# Antibody variants against a DUF3248 domain-containing protein

Our target was a DUF3248 domain-containing protein: MDDTLRHQIDLAAFPADVQVTHVPGPGVVLRATREGRGLELQVTPDAQRIYGEGPALSAALAQLKQAAAQGLPEAHPDGSFERLVFIGD

The starting antibody Fv, numbered sequentially along each chain, was: VH: QVQLVQSGAEVKKPGASVKVSCKGSGYTFDIGSIHWVRQAPGQRLEWIGEISEYYGKAKYNQKFKGRVTLTVDISASTAYMELSSLRSEDTAVYYCARRDPDASPLSGFAIWGQGTLVTVSS VL: DVVMTQSPLSLPVTPGEPASISCRSSQSSSYRYALGKLNWYLQKPGQSPQLLIYGDSNRASGVPDRFSGSGSGTDFTLKISRVEAEDVGVYYCMQSQQHPRTFGQGTKVEIK

Backbone model:
């Protein structure tokens, strides 16, 4: 994870018991986890181009933070997490 | 002031096509998308699709199954929606909309065109 | 497609009184956190829709503070603390979390 992405994640100020990591995938894929629960949000290369990399990342982090506050889903039986695609307006 | 100005009303027969334009003024096409929404008489709003202003990449509501084509002429700051194989149930007011160009993503559709009535009758 | 269900569909109001409109998503409980992108629009008679609320609870520019949005998961509410004559029209919720974007049926607010 590069320093710029780590900085943006830190600025989003997630709850202390939520871990946010960058995982493999096209564009930028963010994973928020709390114990055995988690959710992934993918900002595709197209979304980065359409909305701008910085603004799209900031909006995606805000959306993921709101999801964490409402409650993260259980992992799938195979240990993977649900992955949502960032949709703009 | 930012505006979206649409082309005028159209009357079409079943089986024809219609192409509605949406011109942006007070800003230039760049970052963001133009969304298309229709409203049949007495019915709810229905999202048709979106197209990126700069890259011309479109995403469609599958309900229209390839009957709709969205395009952009970036040099004219104009988006187009073409709907083919028209049926009477396609009679509706067609709107274009976008977020405020000065707002961050996910700020909703703050800017709407005035609407274009398309009437499909035999 | 995500179905958005509004209640009531018709809302006659007395000026100066509060009004409340509900919007419910067909999303299962396993997806309720994903509908944090609910918007509210007002369509006044003969006009294009206008944005009132975005992101569940944020007022759009120029929208009076008598309008407020709340809710999470699958249940959302738009409140008007004191209805004015200019508030008449049809109110629509819209979800933008999943393709395709979908609107509620609309709630017609009118002065009785």
């Amino acid at each position: 994870m590069d320093d710029t992405l780590r900085h943006q994640i830190d600025l989003a100020a997630f709850p202390a018991d939520v871990q946010v990591t960058h995982v493999p995938g096209p564009g930028v894929v963010l994973r928020a986890t709390r114990e055995g629960r988690g959710l992934e949000l993918q900002v595709t290369p197209d979304a980065q181009r359409i909305y701008g990399e910085g603004p799209a990342l900031s909006a995606a982090l805000a959306q993921l933070k709101q999801a964490a506050a409402q409650g993260l889903p259980e992992a799938h039986p195979d240990g993977s997490f649900e992955r949502l695609v960032f949709i703009g307006d | 002031q930012v505006q979206l100005v649409q082309s005028g009303a159209e009357v079409k027969k079943p089986g024809a096509s219609v192409k509605v334009s949406c011109k942006g003024s007070g800003y230039t096409f760049d970052i963001g998308s133009i969304h298309w929404v229709r409203q049949a008489p007495g019915q709810r709003l229905e999202w048709i699709g979106e197209i990126s202003e700069y890259y011309g990449k479109a995403k469609y509501n599958q309900k229209f199954k390839g009957r709709v084509t969205l395009t952009v002429d970036i040099s004219a700051s104009t988006a187009y929606m073409e709907l083919s194989s028209l049926r009477s149930e396609d009679t509706a007011v067609y709107y274009c909309a976008r977020r405020d160009p000065d707002a961050s993503p996910l700020s909703g559709f703050a800017i709407w065109g005035q609407g274009t009535l398309v009437t499909v009758s035999s | 497609d995500v179905v958005m269900t509004q209640s009531p569909l018709s809302l006659p109001v007395t000026p100066g009184e509060p009004a409340s409109i509900s919007c419910r998503s067909s999303q299962s409980s396993s997806y309720r956190y994903a509908l944090g992108k609910l918007n509210w629009y007002l369509q006044k008679p003969g006009q294009s829709p206008q944005l009132l609320i975005y992101g569940d609870s944020n007022r759009a520019s120029g929208v009076p503070d008598r309008f407020s949005g709340s809710g999470s998961g699958t249940d959302f509410t738009l409140k008007i603390s004191r209805v004015e004559a200019e508030d008449v029209g049809v109110y629509y919720c819209m979800q933008s979390q999943q393709h395709p974007r979908t609107f509620g049926q609309g709630t017609k607010v009118e002065i009785k």

Every structure and binding effect here was predicted by a model, and none was measured.

## Round 1

We began with two heavy-chain swaps, I31->D in CDR-H1 and S104->P in CDR-H3. The isoleucine had rested against target Y51, while the serine had no lasting contact.

The mutations were predicted to boost affinity, so this variant became the template, the best design so far and the base for further swaps. Neither new residue held on to the target, though heavy Y55 now reached target G52 and heavy K57 moved from target D46 to R49. Proline may have stiffened its loop, but the contacts offered no clear explanation.

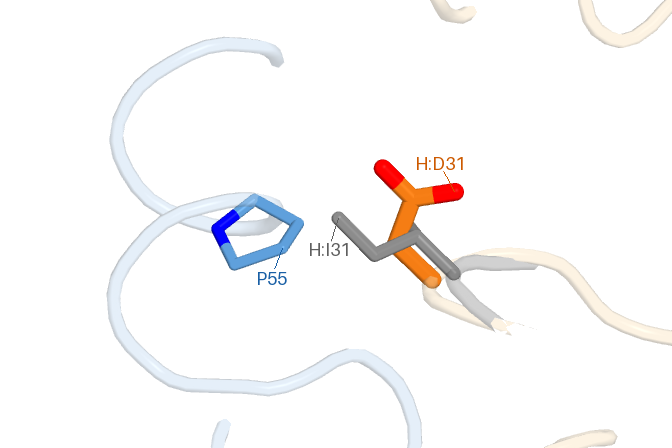
Heavy I31->D near target P55, with the old binder overlaid on the new pose; old side chains are gray, new ones orange and target residues blue. Dashes in these pictures mark polar contacts in a single prediction; the discussion ignores those that don't recur across predictions.

## Round 2

Next came heavy L106->Y and F109->S, both in CDR-H3. The leucine had packed against target A59, F86 and G88, with its backbone hydrogen-bonded to target D89. The phenylalanine had leaned on that same aspartate.

Following these swaps, the target was predicted to be bound far worse than by the template. No reliable pose emerged. Tyrosine may have been too bulky for the leucine's niche, though the serine's share could not be separated.

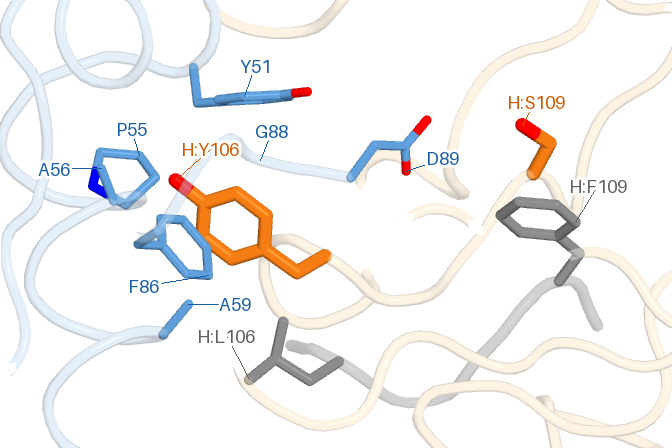
Heavy L106->Y and F109->S among target Y51, A59, F86, G88 and D89.

## Round 3

Here heavy K59->Y in CDR-H2 was paired with light G36->T in CDR-L1. The lysine had grazed target D46 and I50, and the glycine had brushed target Q66.

The affinity prediction was a steep decline from the template. The tyrosine settled on target I50, the threonine found no steady partner, and light R101 lost its hydrogen bond to the backbone of target D89. Removing a positive charge near an aspartate could have hurt, as could forcing a branched residue into a glycine's place.

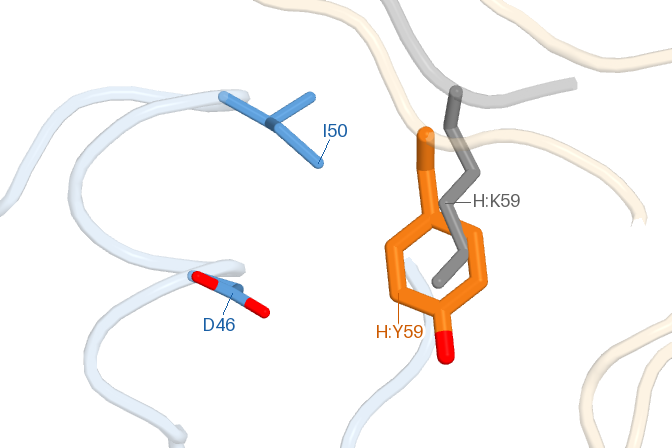
Heavy K59->Y beside target D46 and I50.

## Round 4

The light chain then took D56->L in CDR-L2 and R101->P in CDR-L3. The aspartate had only skimmed target Q70, whereas the arginine had hydrogen-bonded to the backbone of target G88 and D89.

After these swaps, the binder was expected to hold the target far more loosely than the template did. Its placement was uncertain. The arginine was the likelier loss, because proline has no hydrogen-bond donor to offer the target's backbone oxygens.

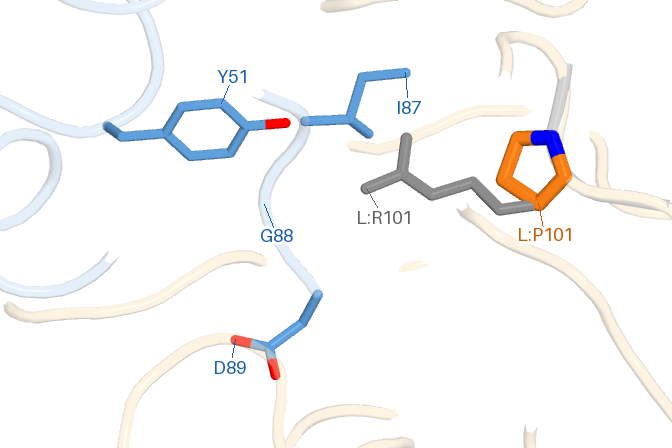
Light R101->P, overlaid on the earlier pose, with target Y51, I87, G88 and D89.

## Round 5

Both swaps now fell in CDR-L3, light H99->F and R101->L. The histidine had lain against target I87, next to the arginine's bonds to the backbone of target G88 and D89.

These mutations severely compromised predicted affinity and left no trustworthy pose. Leucine, like proline, could supply neither the arginine's charge nor its side-chain hydrogen bonds. That suggested a need for polar chemistry here, although the arginine had never been changed alone.

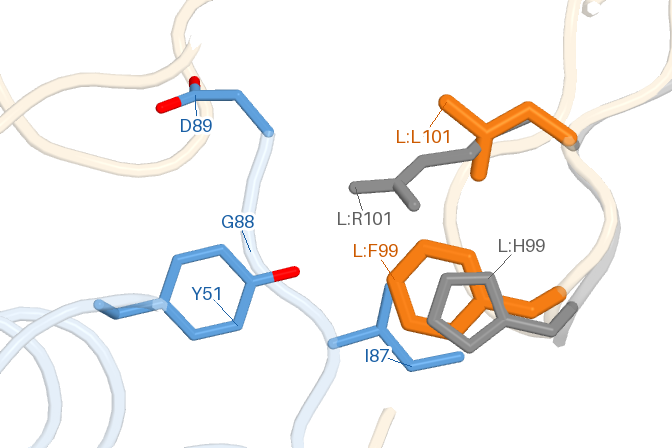
Light R101->L and H99->F, overlaid on the earlier pose, with target Y51, I87, G88 and D89.

## Round 6

This round combined heavy R99->S in CDR-H3 with light G36->D. The arginine had packed against target D89 and formed a salt bridge with it; the glycine had been just within reach of target Q66.

Following the pair, the target was expected to be bound much worse than by the template. New contacts could not be assigned. Serine was too short and uncharged to replace the salt bridge, a plausible cause, but light G36 had also been replaced in an earlier large decline.

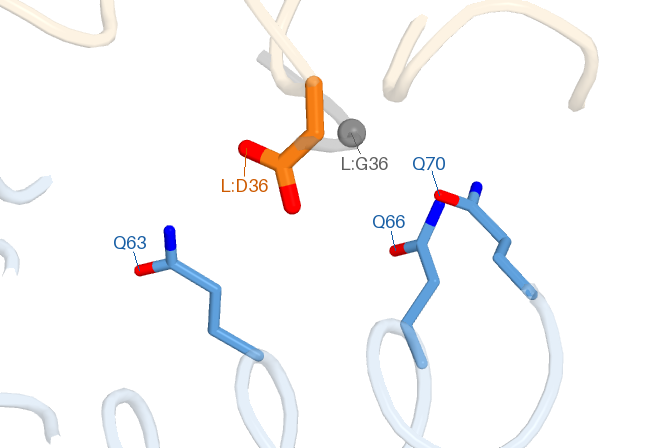
Light G36->D, overlaid on the earlier pose, near target Q63, Q66 and Q70.

## Round 7

Then came heavy Y55->V in CDR-H2 and light S96->D in CDR-L3. The tyrosine had covered target Y51 and G52, and the serine had lightly touched target I87, G88 and D89.

The computed verdict on affinity was a large drop from the template. The valine kept only target Y51, and the aspartate only a glancing touch on target I87. The binder shifted, bringing heavy S33 and H35 to target D89 but separating heavy S52 from target I50. Repulsion between the new aspartate and target D89 may have driven that movement.

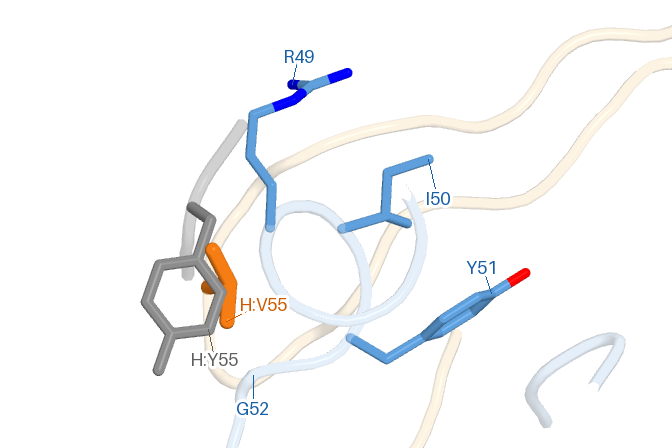
Heavy Y55->V with target R49, I50, Y51 and G52.

## Round 8

The heavy chain received E50->Y in CDR-H2 and S107->N in CDR-H3. The glutamate had packed against target Y51 and hydrogen-bonded to it, while the serine's backbone had bonded to target D89.

After these changes, the modelled binder held on far more loosely than the template, with no dependable pose. A carboxylate suits a tyrosine hydroxyl, so replacing it with a large ring may have both removed a partner and crowded the site. The asparagine could also have contributed.

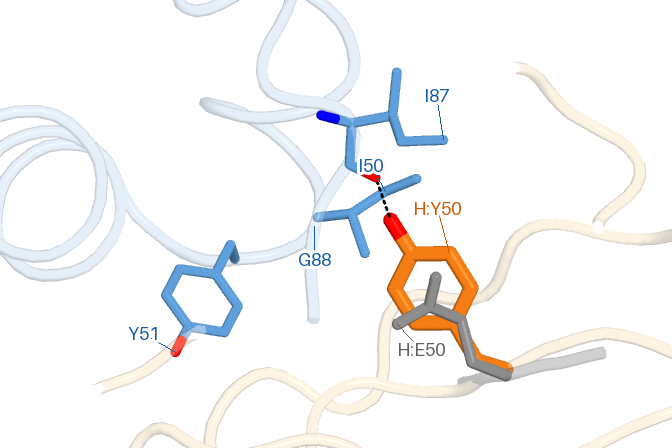
Heavy E50->Y among target I50, Y51, I87 and G88.

## Round 9

Heavy D31->M was tried alongside light H99->F. The aspartate had made no sustained contact, and the histidine had rested on target I87.

The mutations were predicted to compromise affinity badly, and the complex was too uncertain to show why. Methionine may have been ill suited to an exposed position, or phenylalanine a poor substitute for the more polar histidine. Both variants carrying light F99 had now fared poorly, each with another swap present.

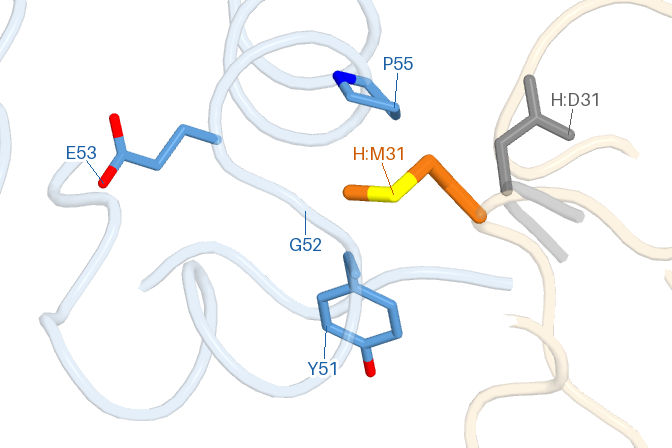
Heavy D31->M, overlaid on the earlier pose, near target Y51, G52, E53 and P55.

## Round 10

Now came heavy S33->V in CDR-H1 and heavy F109->N. The serine had just reached target I50 and Y51, and the phenylalanine had pressed against target D89.

Following these swaps, the target was predicted to be bound better than by the template, and both were carried forward. The valine packed against target I50 and Y51, and heavy H35 gained a hydrogen bond to that tyrosine. The asparagine made no steady contact. A small hydrophobic group meeting a hydrophobic patch seemed the likeliest benefit, though the pairing left that unproven.

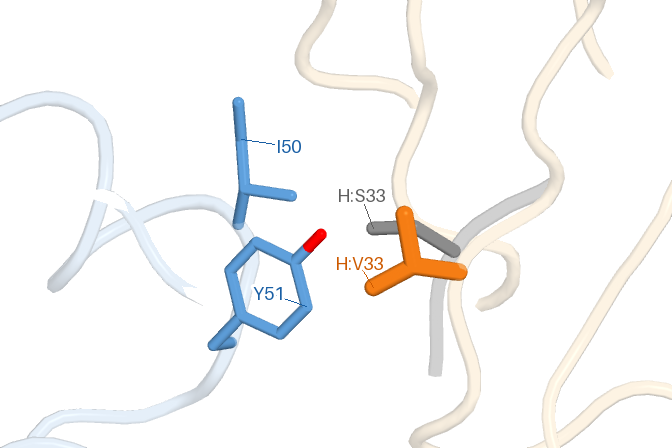
Heavy S33->V against target I50 and Y51, with the old binder overlaid on the new pose.

## Round 11

The new template took heavy V33->M and, in CDR-H3, heavy G108->A. The valine had sat on target I50 and Y51, and the glycine's backbone had hydrogen-bonded to target D89.

The affinity forecast showed no real departure from the template, which stayed. Methionine kept the valine's partners and stretched to target D89. Alanine lost the backbone bond, while heavy H35 exchanged its bond to target Y51 for one to the backbone of target D89. Gains and losses may simply have cancelled.

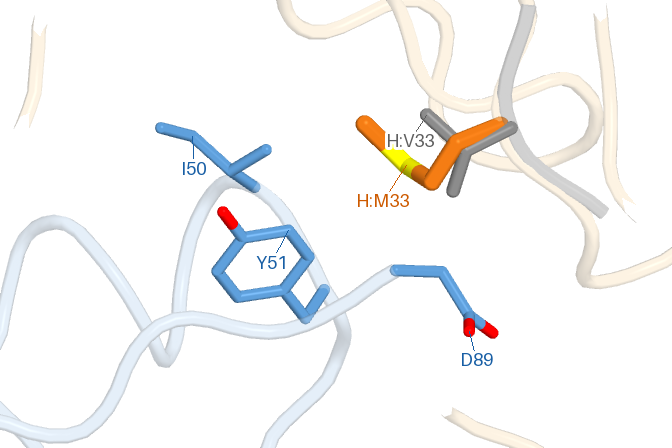
Heavy V33->M with target I50, Y51 and D89, the old binder overlaid on the new pose.

## Round 12

Within CDR-H3, heavy L106->G was joined by heavy N109->F. The leucine had by now been touching target Y51, A59, F86, G88 and D89; the asparagine had no regular partner.

After these swaps, the binder was predicted to hold the target more tightly than the template did, and it became the new template. The glycine's backbone hydrogen-bonded to target D89, and the restored phenylalanine packed against that residue, as did heavy H35 and R99. Glycine may have let the loop close around the aspartate, though the returning ring could also explain the gain. Evidently, a side chain with many neighbours could still be dispensable.

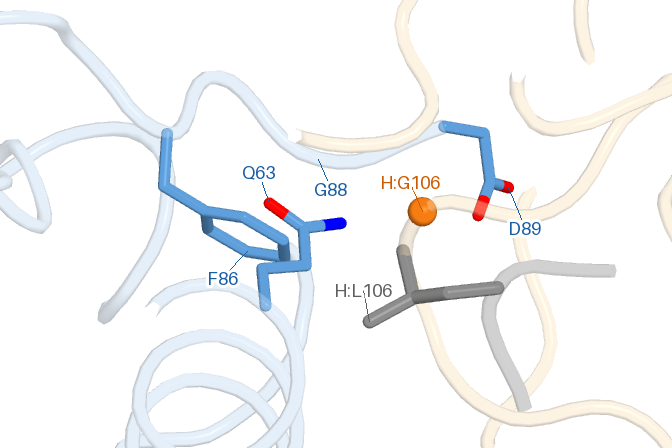
Heavy L106->G near target Q63, F86, G88 and D89, the old binder overlaid on the new pose.

## Round 13

Next were heavy K57->R in CDR-H2 and light Y31->H in CDR-L1. The lysine had brushed target R49 and I50, and the tyrosine had lain across target L39 and P73.

The mutations spared predicted affinity without improving it, so the template stood. The arginine packed against target R49 and hydrogen-bonded to its backbone, while the histidine lost steady contact. A gain on one side of the interface perhaps offset a loss on the other.

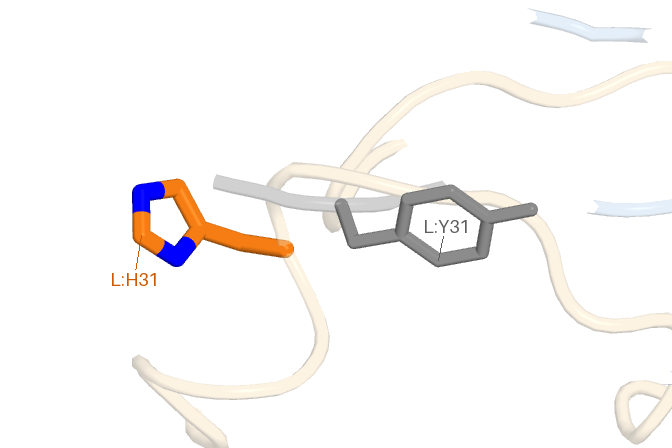
Light Y31->H, the old binder overlaid on the new pose, with no target residue close enough to draw.

## Round 14

This time heavy S52->Y in CDR-H2 accompanied light L35->D in CDR-L1. The serine had nestled against target I50, and the leucine against target Q63 and L84.

Following these changes, the target was expected to be bound far worse than by the template. No convincing arrangement was found. Either swap could have been responsible, since tyrosine needed much more room than serine, and aspartate brought a charge to a largely hydrophobic surface.

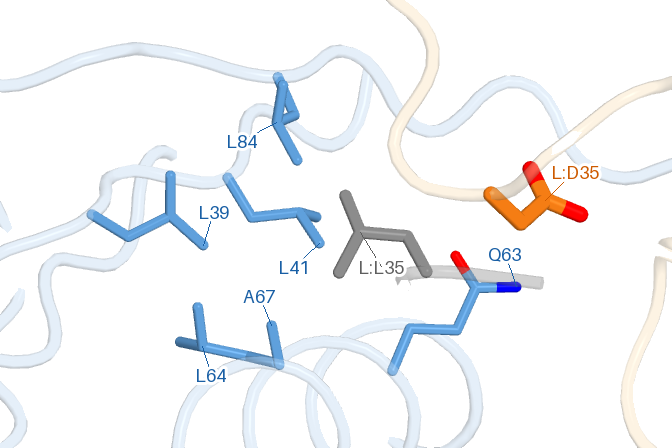
Light L35->D among target L39, L41, Q63, L64, A67 and L84.

## Round 15

Heavy Y55->W was then paired with light L35->Q. In this template the tyrosine had only skimmed target R49 and I50, while the leucine still met target Q63 and L84.

The affinity estimate was about level with the template, and neither swap was kept. Tryptophan reached target G52, and glutamine retained a faint touch on target Q63. So the leucine appeared replaceable by a neutral polar residue, unless the larger ring was compensating.

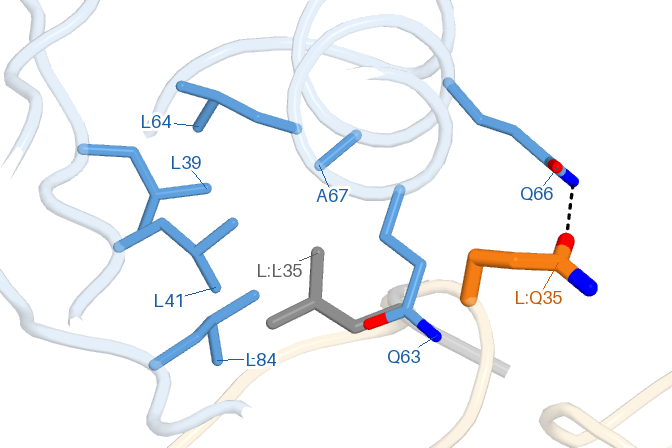
Light L35->Q among target L39, L41, Q63, Q66 and L84.

## Round 16

Here the swaps were heavy K57->D and, in CDR-L3, light Q97->H. Both old contacts had been marginal, the lysine's with target R49 and I50 and the glutamine's with target L84, V85 and I87.

After the pair, the modelled binder held on about as tightly as the template, which was retained. The aspartate lay against target R49 and the histidine against target L84. Heavy position 57 had now accepted either charge, suggesting that charge mattered little there.

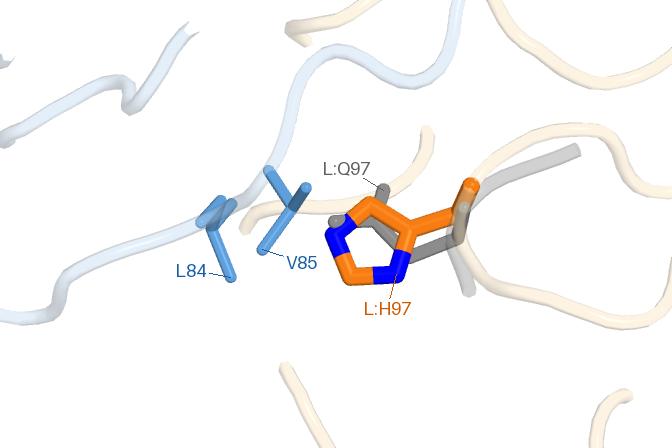
Light Q97->H beside target L84 and V85.

## Round 17

The light chain took Y31->F and S96->R. The tyrosine had contacted target L39 and P73, and the serine had hydrogen-bonded to the backbone of target D89.

These mutations were predicted to leave affinity about the same, and the template remained. Phenylalanine kept only target P73. Arginine packed along target I87 and D89 and bonded to the backbone of target G88. Set beside the aspartate of round 7, this suggested that light position 96 suited a hydrogen-bond donor better than a negative charge.

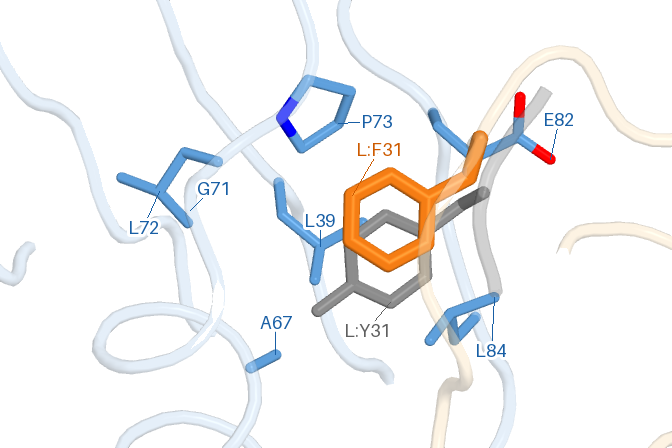
Light Y31->F with target L39, A67, P73, E82 and L84.

## Round 18

Heavy V33->I came together with heavy S52->R. Both old residues had touched target I50, and the valine had also met target Y51.

Following these swaps, the target was predicted to be bound much worse than by the template, and the binder could not be placed reliably. Because heavy position 33 had accommodated methionine, suspicion fell more on the arginine. Like the earlier tyrosine at heavy position 52, it may have been too large.

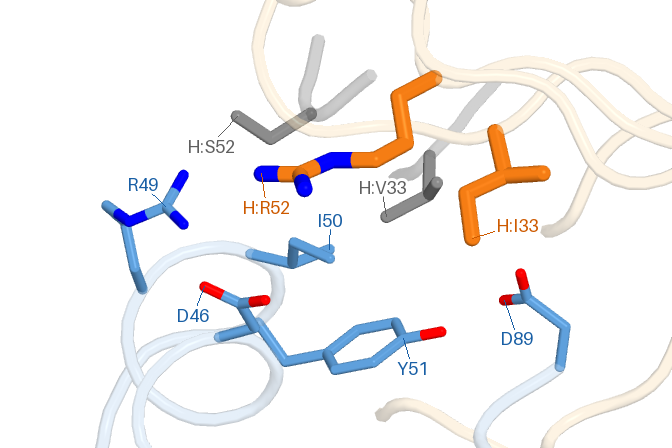
Heavy V33->I and S52->R with target D46, R49, I50, Y51 and D89.

## What the predictions favored

The best design overall was the template from round 12: VH: QVQLVQSGAEVKKPGASVKVSCKGSGYTFDDGVIHWVRQAPGQRLEWIGEISEYYGKAKYNQKFKGRVTLTVDISASTAYMELSSLRSEDTAVYYCARRDPDAPPGSGFAIWGQGTLVTVSS VL: DVVMTQSPLSLPVTPGEPASISCRSSQSSSYRYALGKLNWYLQKPGQSPQLLIYGDSNRASGVPDRFSGSGSGTDFTLKISRVEAEDVGVYYCMQSQQHPRTFGQGTKVEIK

It carried heavy I31->D, S33->V, S104->P and L106->G, with the light chain unchanged. It was predicted to bind far better than the start, through a confidently modelled interface.

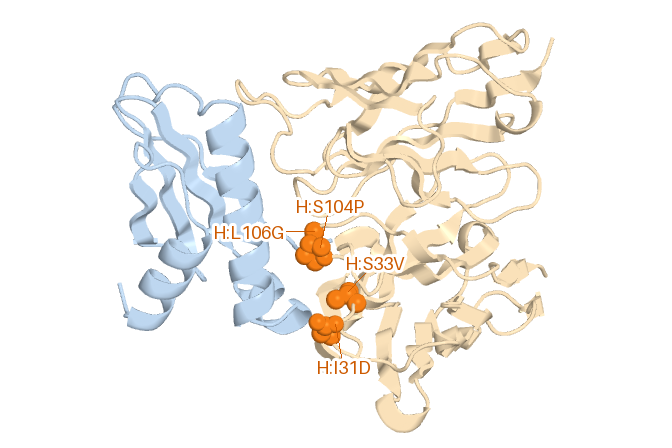
The final complex, with the target pale blue, the binder pale orange and side chains that differ from the start as orange spheres.

So what did this target want? Above all, the predictions favored surrounding target D89, at the end of the sequence shown, with positive charges and hydrogen-bond donors. Heavy R99 supplied a salt bridge, heavy H35 and the backbone of heavy G106 added hydrogen bonds, and heavy F109 packed alongside. Light S96 and R101 held the target's backbone there.

At target I50 and Y51, the predictions favored a close fit, with a hydrophobic residue at heavy position 33, a small one at heavy position 52, and heavy E50 hydrogen-bonding to the tyrosine. Nearby, heavy K59 paired with target D46. Light Y31 and L35 covered the patch around target L39, P73 and L84, though both tolerated some substitution, as did heavy K57.

The changes to avoid, as far as paired swaps could show, were bulky replacements at heavy positions 50, 52 and 106, negative charge at light positions 35 and 96, and the loss of heavy R99 or light R101. The predictions also leaned toward keeping light G36 and H99, for reasons the contacts left unclear.